# Side-chain swaps in a minibinder against branched-chain amino acid aminotransferase

Target sequence: MNEDSPHIAHLDGRPATTDDLGPLAFSGHAHFTAAQIRDGRIRGLDLHLERLRSASVELFGRALPEDVVRARLRTALDEGPADMSLTATVSSTAGEFSAAEGEPTLLVRTGPPSSGPDGPLALAAVEHERFLPHIKHVGEVAKTHLLRQAVADGFDDAAFLDREGRFSEATIWNLVFWDGESVVWPEARILTGTTLGIVRRQLDALGIGQRVAPVTPDDLPALAGAAVMNSWNPGIPVHRIGSTDLPAAPRFLQTLHRAYTAEPPTAP

Starting binder, 73 residues: MYLSDQISDMNEDERRGVMRYIVEEKGMPEETLRKRFENHGVSPDPSDAELRRFAKRTAQQVEIAENGMPDAQ

Here is the predicted structure of the unmutated complex.
């Protein structure tokens, strides 16, 4: 017996049909969030809801009411196991390549839970800037393309360098560094990941030093550690970026995980 | 059972066989595997512990490629 529950796909709170999914297959003007569900609860639910609201306002000029989004999430969680991966994708009825007014729609999909790879990871250093980097949009063909190139070159993933030569983020991760005294967040145009938001506020609550600063390839040799994070995992060690090795930093990783664990999970 | 789950119990000859399997059956080009050795800092004369860690990381990479990685940022 497969121990995982079947995937759920709900459009606007009801099981999606083939006719529902056809137009969505070509909907490139869309945005989403991804979360790990544990014991029916979500860490950083407020951050996920705000991400969806603000992106919908920017892309569509309007957003689904928060209580509607919560209700759709609750329905999907009630139908699945206590532990899952979940995505919530917002599209518009107007379709892509249209200036016509439409209504936001919400597709909720679930699947098996994940905590990501163990690491440590080696990341290629790749010149790339995402369009609308503050929005988690679906138009990310470059992420997959650059990931495939990095893997072919013997790396696990790619870290992006912006036009000013600063590290910003990776394909599906935020980057975070350790200088030996403080947690260092890259100063660049990034998606502010929900896990990044959780860890930042919990580091403040714990009184643990953190700062925002530009990080360039020339800065890497002086750093005492590096990690990546997303909703799978608040800290996976990175031991190499491009041609530069980063030291093992187990206390840094423990600090990231401690901050994340301090965040109370909530139900939608 | 995923291959990465089994690697920690393998001896050195078994781990070398896993690396050959990754090239031959899972389609990782030998050039890519060589670059992985380089990018993960595997010494020219690696210890058993070093080979064990490298084999596990490489198996995880193959498994991730087969299953995909959702954008969880």
């Amino acid at each position: 017996m497969n121990e995982d529950s079947p995937h759920i796909a709900h459009l606007d709170g009801r099981p999606a049909t083939t006719d529902d999914l056809g137009p969505l297959a070509f909907s490139g003007h869309a945005h989403f969030t991804a979360a790990q569900i544990r014991d029916g609860r979500i860490r950083g639910l407020d951050l996920h809801l705000e991400r969806l609201r603000s992106a919908s306002v920017e892309l569509f000029g309007r957003a689904l009411p928060e209580d509607v989004v919560r209700a759709r999430l609750r329905t999907a969680l009630d139908e699945g196991p206590a532990d899952m991966s979940l995505t919530a994708t917002v599209s518009s009825t107007a379709g892509e390549f249209s200036a016509a007014e439409g209504e936001p729609t919400l597709l909720v999909r679930t699947g098996p839970p994940s905590s990501g790879p163990d690491g440590p990871l080696a990341l290629a250093a790749v010149e790339h800037e995402r369009f609308l980097p503050h929005i988690k949009h679906v138009g990310e063909v470059a992420k997959t393309h650059l990931l495939r190139q990095a893997v072919a070159d013997g790396f696990d993933d790619a870290a992006f360098l912006d036009r000013e030569g600063r590290f910003s983020e990776a394909t599906i991760w935020n980057l975070v560094f350790w200088d030996g005294e403080s947690v260092v967040w890259p100063e660049a145009r990034i998606l502010t990941g929900t896990t990044l938001g959780i860890v930042r506020r919990q580091l403040d609550a714990l009184g643990i030093g953190q700062r925002v600063a530009p990080v360039t390839p020339d800065d890497l040799p002086a750093l005492a550690g590096a990690a990546v994070m997303n909703s799978w995992n608040p800290g996976i060690p990175v031991h190499r970026i491009g041609s530069t090795d980063l030291p093992a930093a187990p206390r840094f990783l423990q600090t990231l995980h401690r901050a994340y664990t301090a965040e109370p999970p909530t139900a939608p | 059972m995923y291959l990465s789950d089994q690697i920690s119990d393998m001896n050195e000859d078994e781990r070398r066989g896993v690396m050959r399997y990754i090239v031959e059956e899972k389609g990782m080009p030998e050039e890519t595997l060589r670059k992985r050795f380089e990018n993960h800092g595997v010494s020219p004369d690696p210890s058993d512990a070093e080979l064990r860690r490298f084999a596990k990381r490489t198996a995880q990479q193959v498994e991730i490629a087969e299953n995909g990685m959702p954008d969880a940022q």

The binder's helix 3 lies against target residues A152 to D156, H239 and R240, and helix 4 meets the target loop around D118. Its tail, residues 69 to 73, reaches target K136, K143, I172 and W232.

All structures and binding effects described here are computed, not measured. Each round makes swaps in the template, the best design so far.

## Round 1: M69->A, Q73->I

Is this variant predicted to bind more strongly?

Result: No, it appears comparable, and the template stays. In the tail, A69 gives up most packing against target I172, W173 and W232. I73 loses hydrogen bonds to target E169 and I172 but keeps hydrophobic contacts. The lost interactions seem dispensable, unless the swaps offset each other.

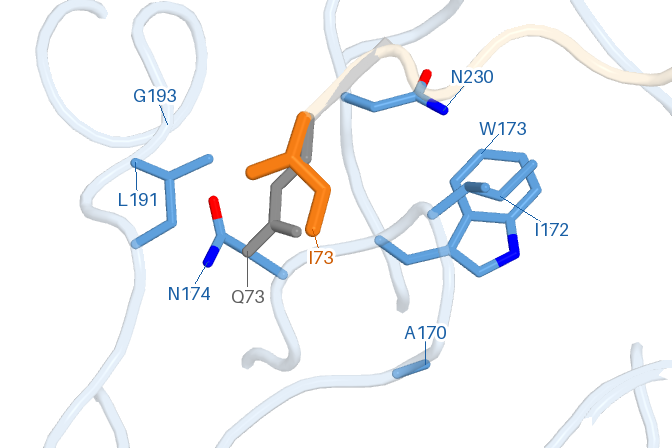
Q73->I, with the old side chain gray, the new one orange, and target residues including I172, W173 and L191 blue. Dashes in these pictures mark polar contacts in a single prediction; the text follows the consensus of the predictions, so the two can differ.

## Round 2: R36->K, D71->N

Would these swaps alter predicted binding?

Result: Yes, it weakens. On helix 3, K36 preserves the salt bridge to target D156. In the tail, neutral N71 trades salt bridges with target K136 and K143 for a hydrogen bond to K136. Lost charge pairing may contribute, though neither swap is isolated.

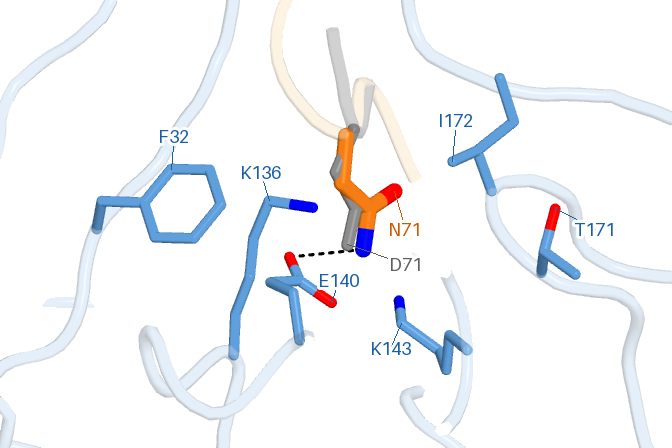
D71->N beside target F32, K136 and K143.

## Round 3: I64->M, D71->N

Does this pair leave predicted binding unchanged?

Result: Yes, essentially, so the template stays. M64 on helix 4 touches target P117 as isoleucine does, while N71 again loses both salt bridges. Either that loss costs little or methionine compensates for it.

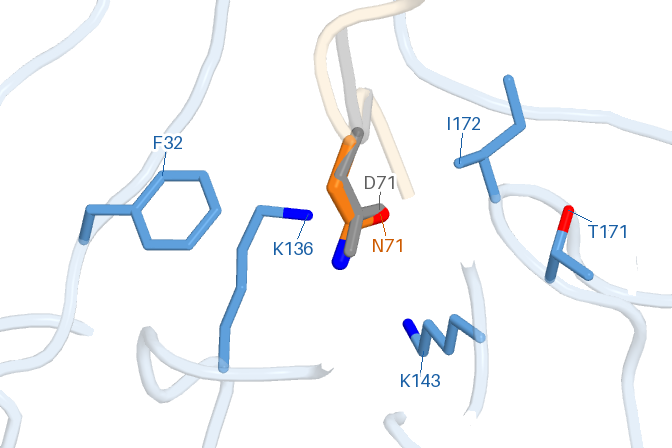
D71->N with target K136, K143 and I172.

## Round 4: T32->S, N39->D

What is the expected outcome?

Result: Probably greatly diminished binding. The variant cannot be placed reliably, so its contacts are unknown. In the template, T32 and N39 on helix 3 hydrogen-bond to the backbone of target A152 to G154. Aspartate lacks asparagine's donor group and would bring negative charge near target D153, a plausible penalty.

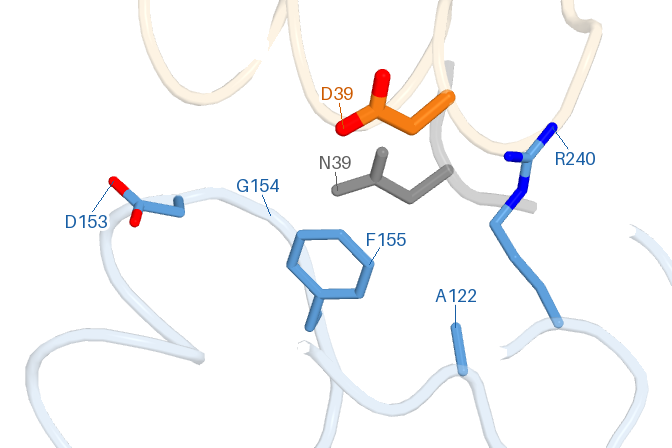
N39->D near target D153, G154 and R240.

## Round 5: I64->R, A72->I

If these swaps were made, would predicted binding suffer?

Result: Yes, it would. R64 leaves target P117 for a salt bridge with D157. I72 keeps alanine's contacts and adds target A34, but neighbouring binder Q73 loses its backbone bond to target I172. Extra bulk may shift the tail.

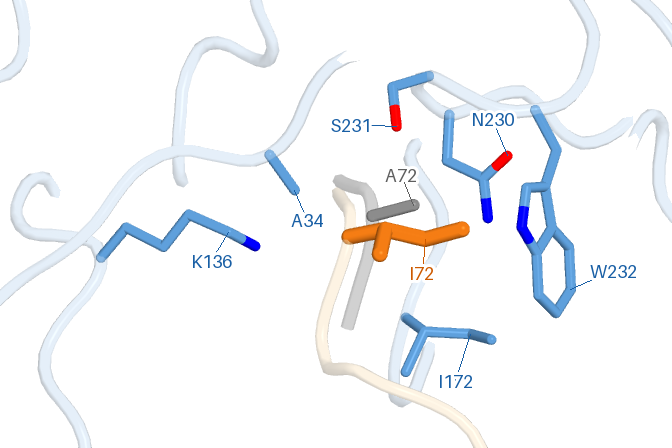
A72->I among target A34, N230, S231 and W232.

## Round 6: T32->Y, A72->S

Is this variant predicted to bind more strongly?

Result: No, it appears to bind more weakly. Y32 moves its hydrogen bond from target A152 to V151, and S72 adds one to target W232. However, binder N39 and H40 lose bonds to target G154 and D156, respectively. Helix 3 may sit less well despite forming other contacts.

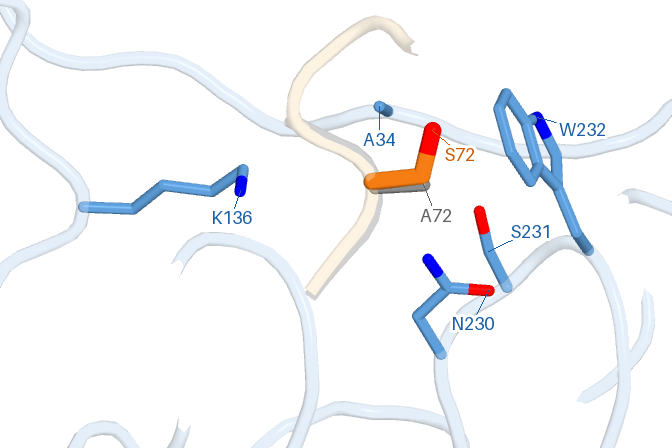
A72->S beside target N230, S231 and W232.

## Round 7: H40->I, Q61->H, M69->Y

Would this variant be expected to bind differently from the template?

Result: Yes, far more weakly. I40 on helix 3 cannot make histidine's hydrogen bonds to target D156 and H239. H61 on helix 4 gains contacts around target F155, while Y69 loses target W173. The missing hydrogen bonds are a plausible cause, but the three effects cannot be separated.

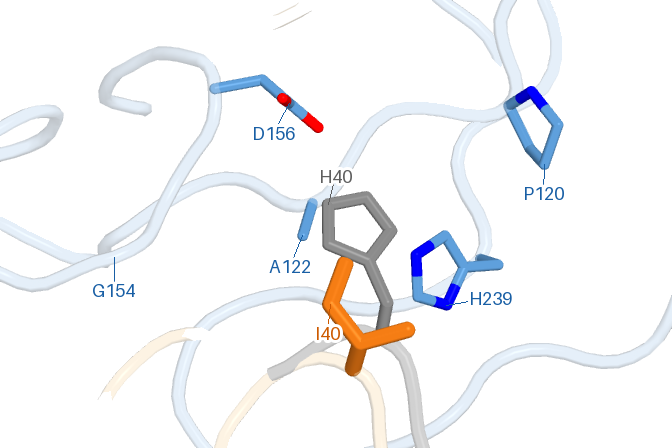
H40->I near target A122, D156 and H239.

## Round 8: P70->F, A72->G

Does this pair leave predicted binding unchanged?

Result: No, it goes down. F70 leaves target W232 for S85, T87 and G111. G72 keeps its backbone bonds to target S231 but has no methyl to rest against N230 and W232. Removing proline and adding glycine may also loosen the tail.

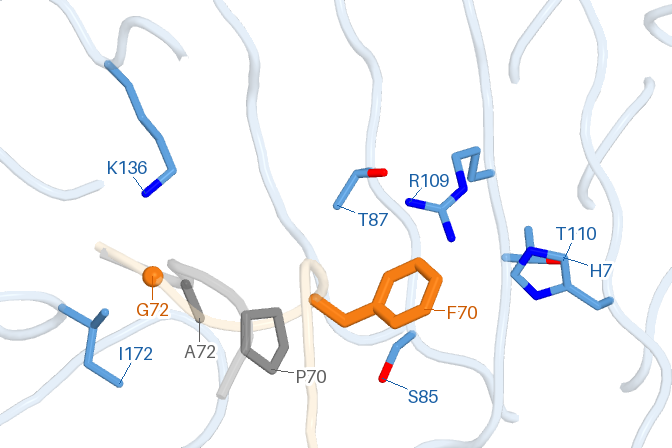
P70->F and A72->G with target S85, T87 and K136.

## Round 9: S8->D, I64->M

What is the expected outcome?

Result: Probably greatly improved binding, and both swaps enter the template. Position 8 on helix 1 has no lasting target contact before or after. M64 retains the contact with target P117, and binder H40 newly touches target L121. These small changes do not explain so large a gain.

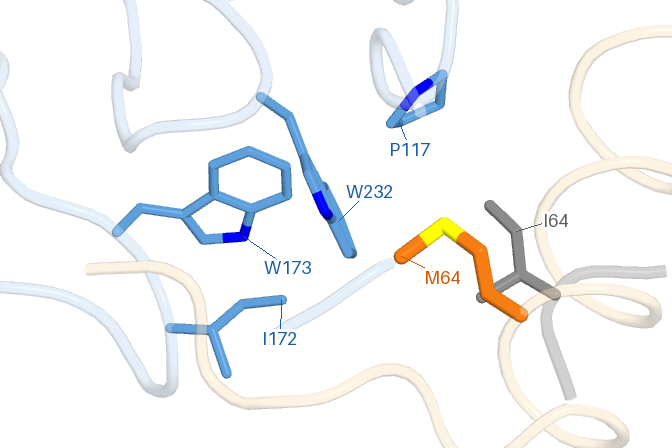
I64->M near target P117, W173 and W232.

## Round 10: R36->Y, D71->N

If these swaps were made, would predicted binding suffer?

Result: Yes, severely. Y36 replaces the salt bridge to target D156 with a hydrogen bond, and N71 gives up the bridges to target K136 and K143. Losing charge pairs in two separate patches may be more than the interface can absorb.

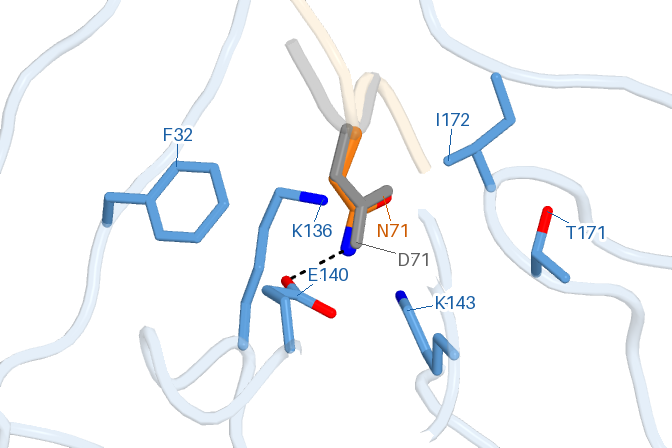
D71->N among target K136, E140 and K143.

## Round 11: K35->Y, N39->F, Q61->R

Is this variant predicted to bind more strongly?

Result: No, it appears far weaker, and no trustworthy bound arrangement emerges. In the template, K35 pairs with target D153, N39 bonds to the target backbone, and Q61 touches target V151. The aromatic replacements lack the charge and amide behind the first two interactions, which may unseat helix 3.

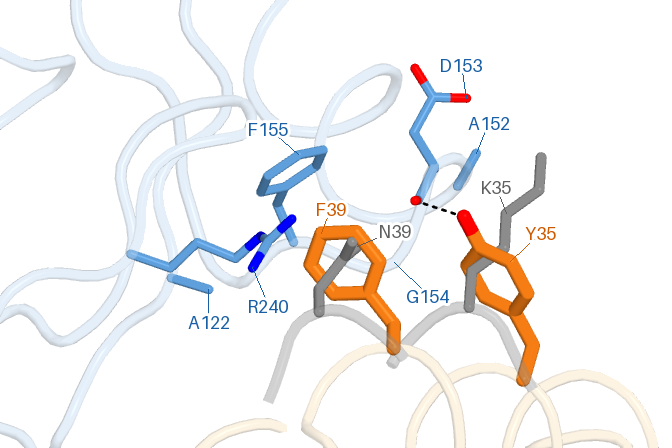
N39->F and K35->Y near target D153, G154 and F155.

## Round 12: G41->Q, D71->L

Would these swaps alter predicted binding?

Result: Yes, it weakens. In the loop after helix 3, where glycine only grazes the target, Q41 bonds to target H239 and D245. L71 abandons the target lysines for S85 and T87, and binder A72 loses a backbone bond to target S231. Tail displacement seems to outweigh the new bonds.

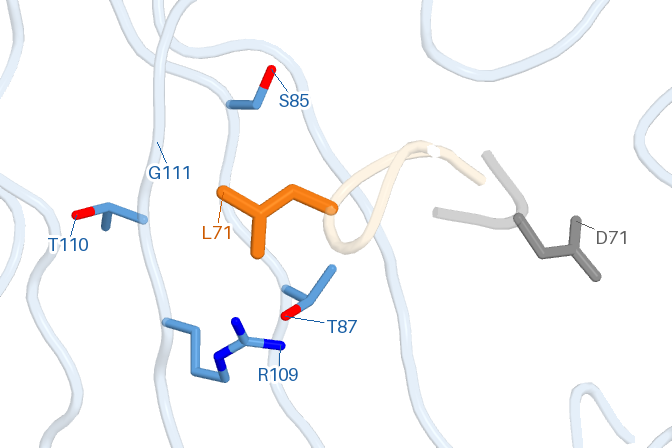
D71->L near target S85 and T87, with the old binder overlaid on the new pose.

## Round 13: M19->L, A49->E, Q61->L

Do these swaps leave predicted binding unchanged?

Result: No, it goes up, and all three join the template. Positions 19 (helix 2) and 49 (helix 4) make no persistent target contact in either form. L61 keeps the contact with target V151 and adds D156. Leucine may fit better, though the other swaps could act indirectly.

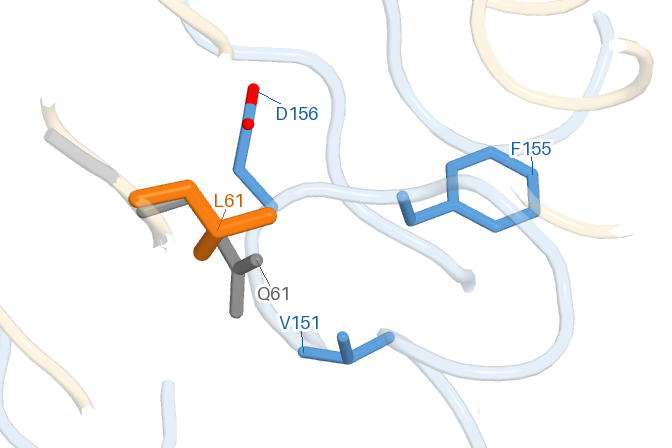
Q61->L beside target V151, F155 and D156.

## Round 14: H40->L, Q73->N

What is the expected outcome?

Result: Probably diminished binding. L40 loses hydrogen bonds to target D156 and H239 and packing against L121 and A122. The shorter N73 bonds to target N174 instead of E169 and I172. As in round 7, a nonpolar residue 40 accompanies a decline, suggesting that histidine's polar ring matters.

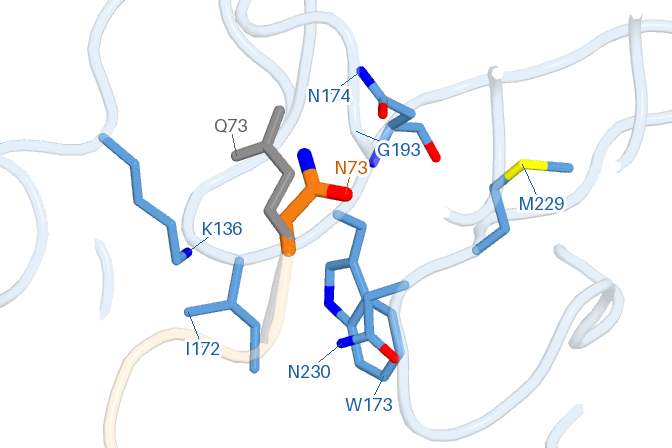
Q73->N among target I172, W173 and N174.

## Round 15: R36->Y, P70->W

If these swaps were made, would predicted binding suffer?

Result: Yes, greatly. Y36 forfeits the salt bridge to target D156, and binder K35 loses its own to target D153. Whereas P70 only brushes target W232, W70 spreads over target S85 to T87, T110 and G111. Broader packing apparently cannot replace the charge pairs, and may itself misplace the tail.

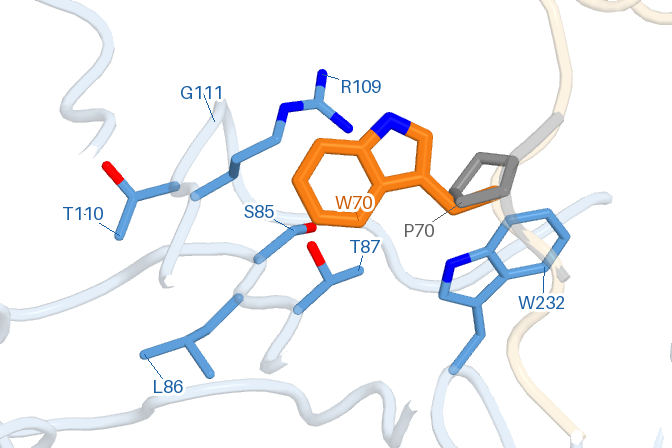
P70->W with target S85, T87 and W232.

## Round 16: L61->E, A72->R

Is this variant predicted to bind more strongly?

Result: No, it appears to bind far more weakly. E61 loses target V151 and puts negative charge beside target D156. R72 loses packing against target N230 and W232, plus one backbone bond to S231. Repulsion and crowding may both contribute.

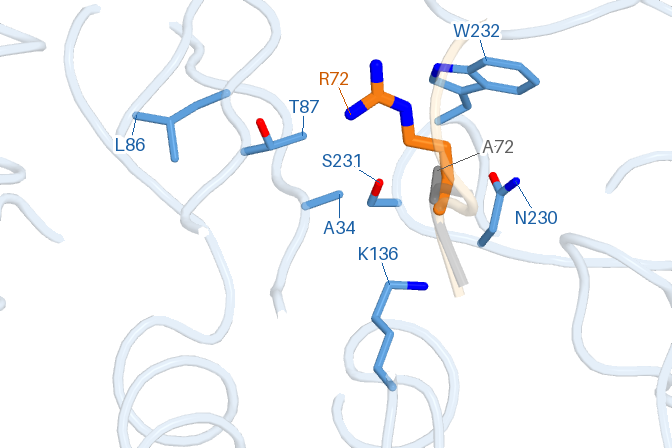
A72->R near target N230, S231 and W232.

## Round 17: R57->A, M69->E

Would this variant be expected to bind differently from the template?

Result: Yes, more strongly, and both swaps are kept. A57 on helix 4 gives up contact with target G119 and P120. E69 still rests against target W232 and adds a hydrogen bond to S114. That bond may help, as may alanine's preference for helices, but neither is tested alone.

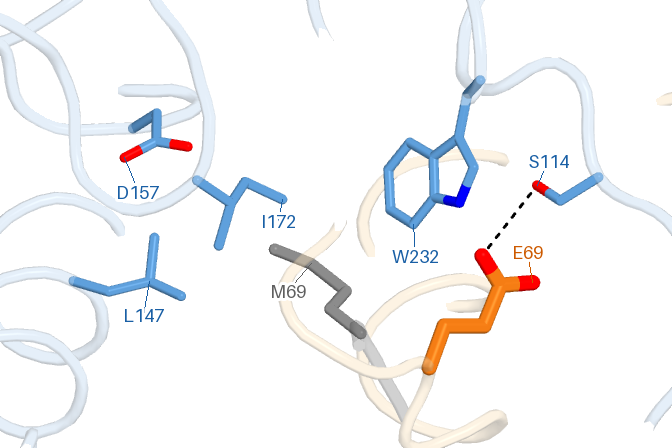
M69->E beside target S114 and W232.

## The final design

The best design carries S8->D, M19->L, A49->E, R57->A, Q61->L, I64->M and M69->E. It is predicted to bind far better than the start, with a confidently modelled interface.

Final sequence: MYLSDQIDDMNEDERRGVLRYIVEEKGMPEETLRKRFENHGVSPDPSDEELRRFAKATAQLVEMAENGEPDAQ

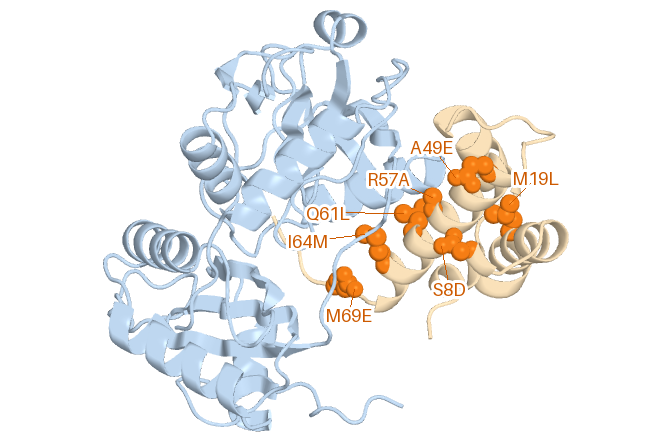
The final complex, with the target pale blue, the binder pale orange, and side chains that differ from the start as orange spheres.

## What this target wants

Because swaps come in groups, preferences at single positions are inferences. On binder helix 3, the predictions favor positive charges at 35 and 36 facing target D153 and D156, with T32, N39 and H40 supplying hydrogen bonds. On helix 4, they favor leucine at 61 against target V151 and methionine at 64 against target P117 and W232. Binder K56 and Q60 engage target D118 but are never varied.

In the tail, the predictions favor glutamate at 69 near target S114, proline at 70, and alanine at 72, its backbone bonded to target S231. Aspartate at 71 pairs with target K136 and K143, although asparagine is tolerated in one combination. Position 73 packs against target I172, W173 and L191 as either glutamine or isoleucine.

The predictions disfavor aromatics at 36 or 70, replacing N39, aliphatic residues at 40 or 71, negative charge at 61, and departing from alanine at 72. Added contacts generally fail to improve predicted binding when established salt bridges or backbone hydrogen bonds are lost in exchange.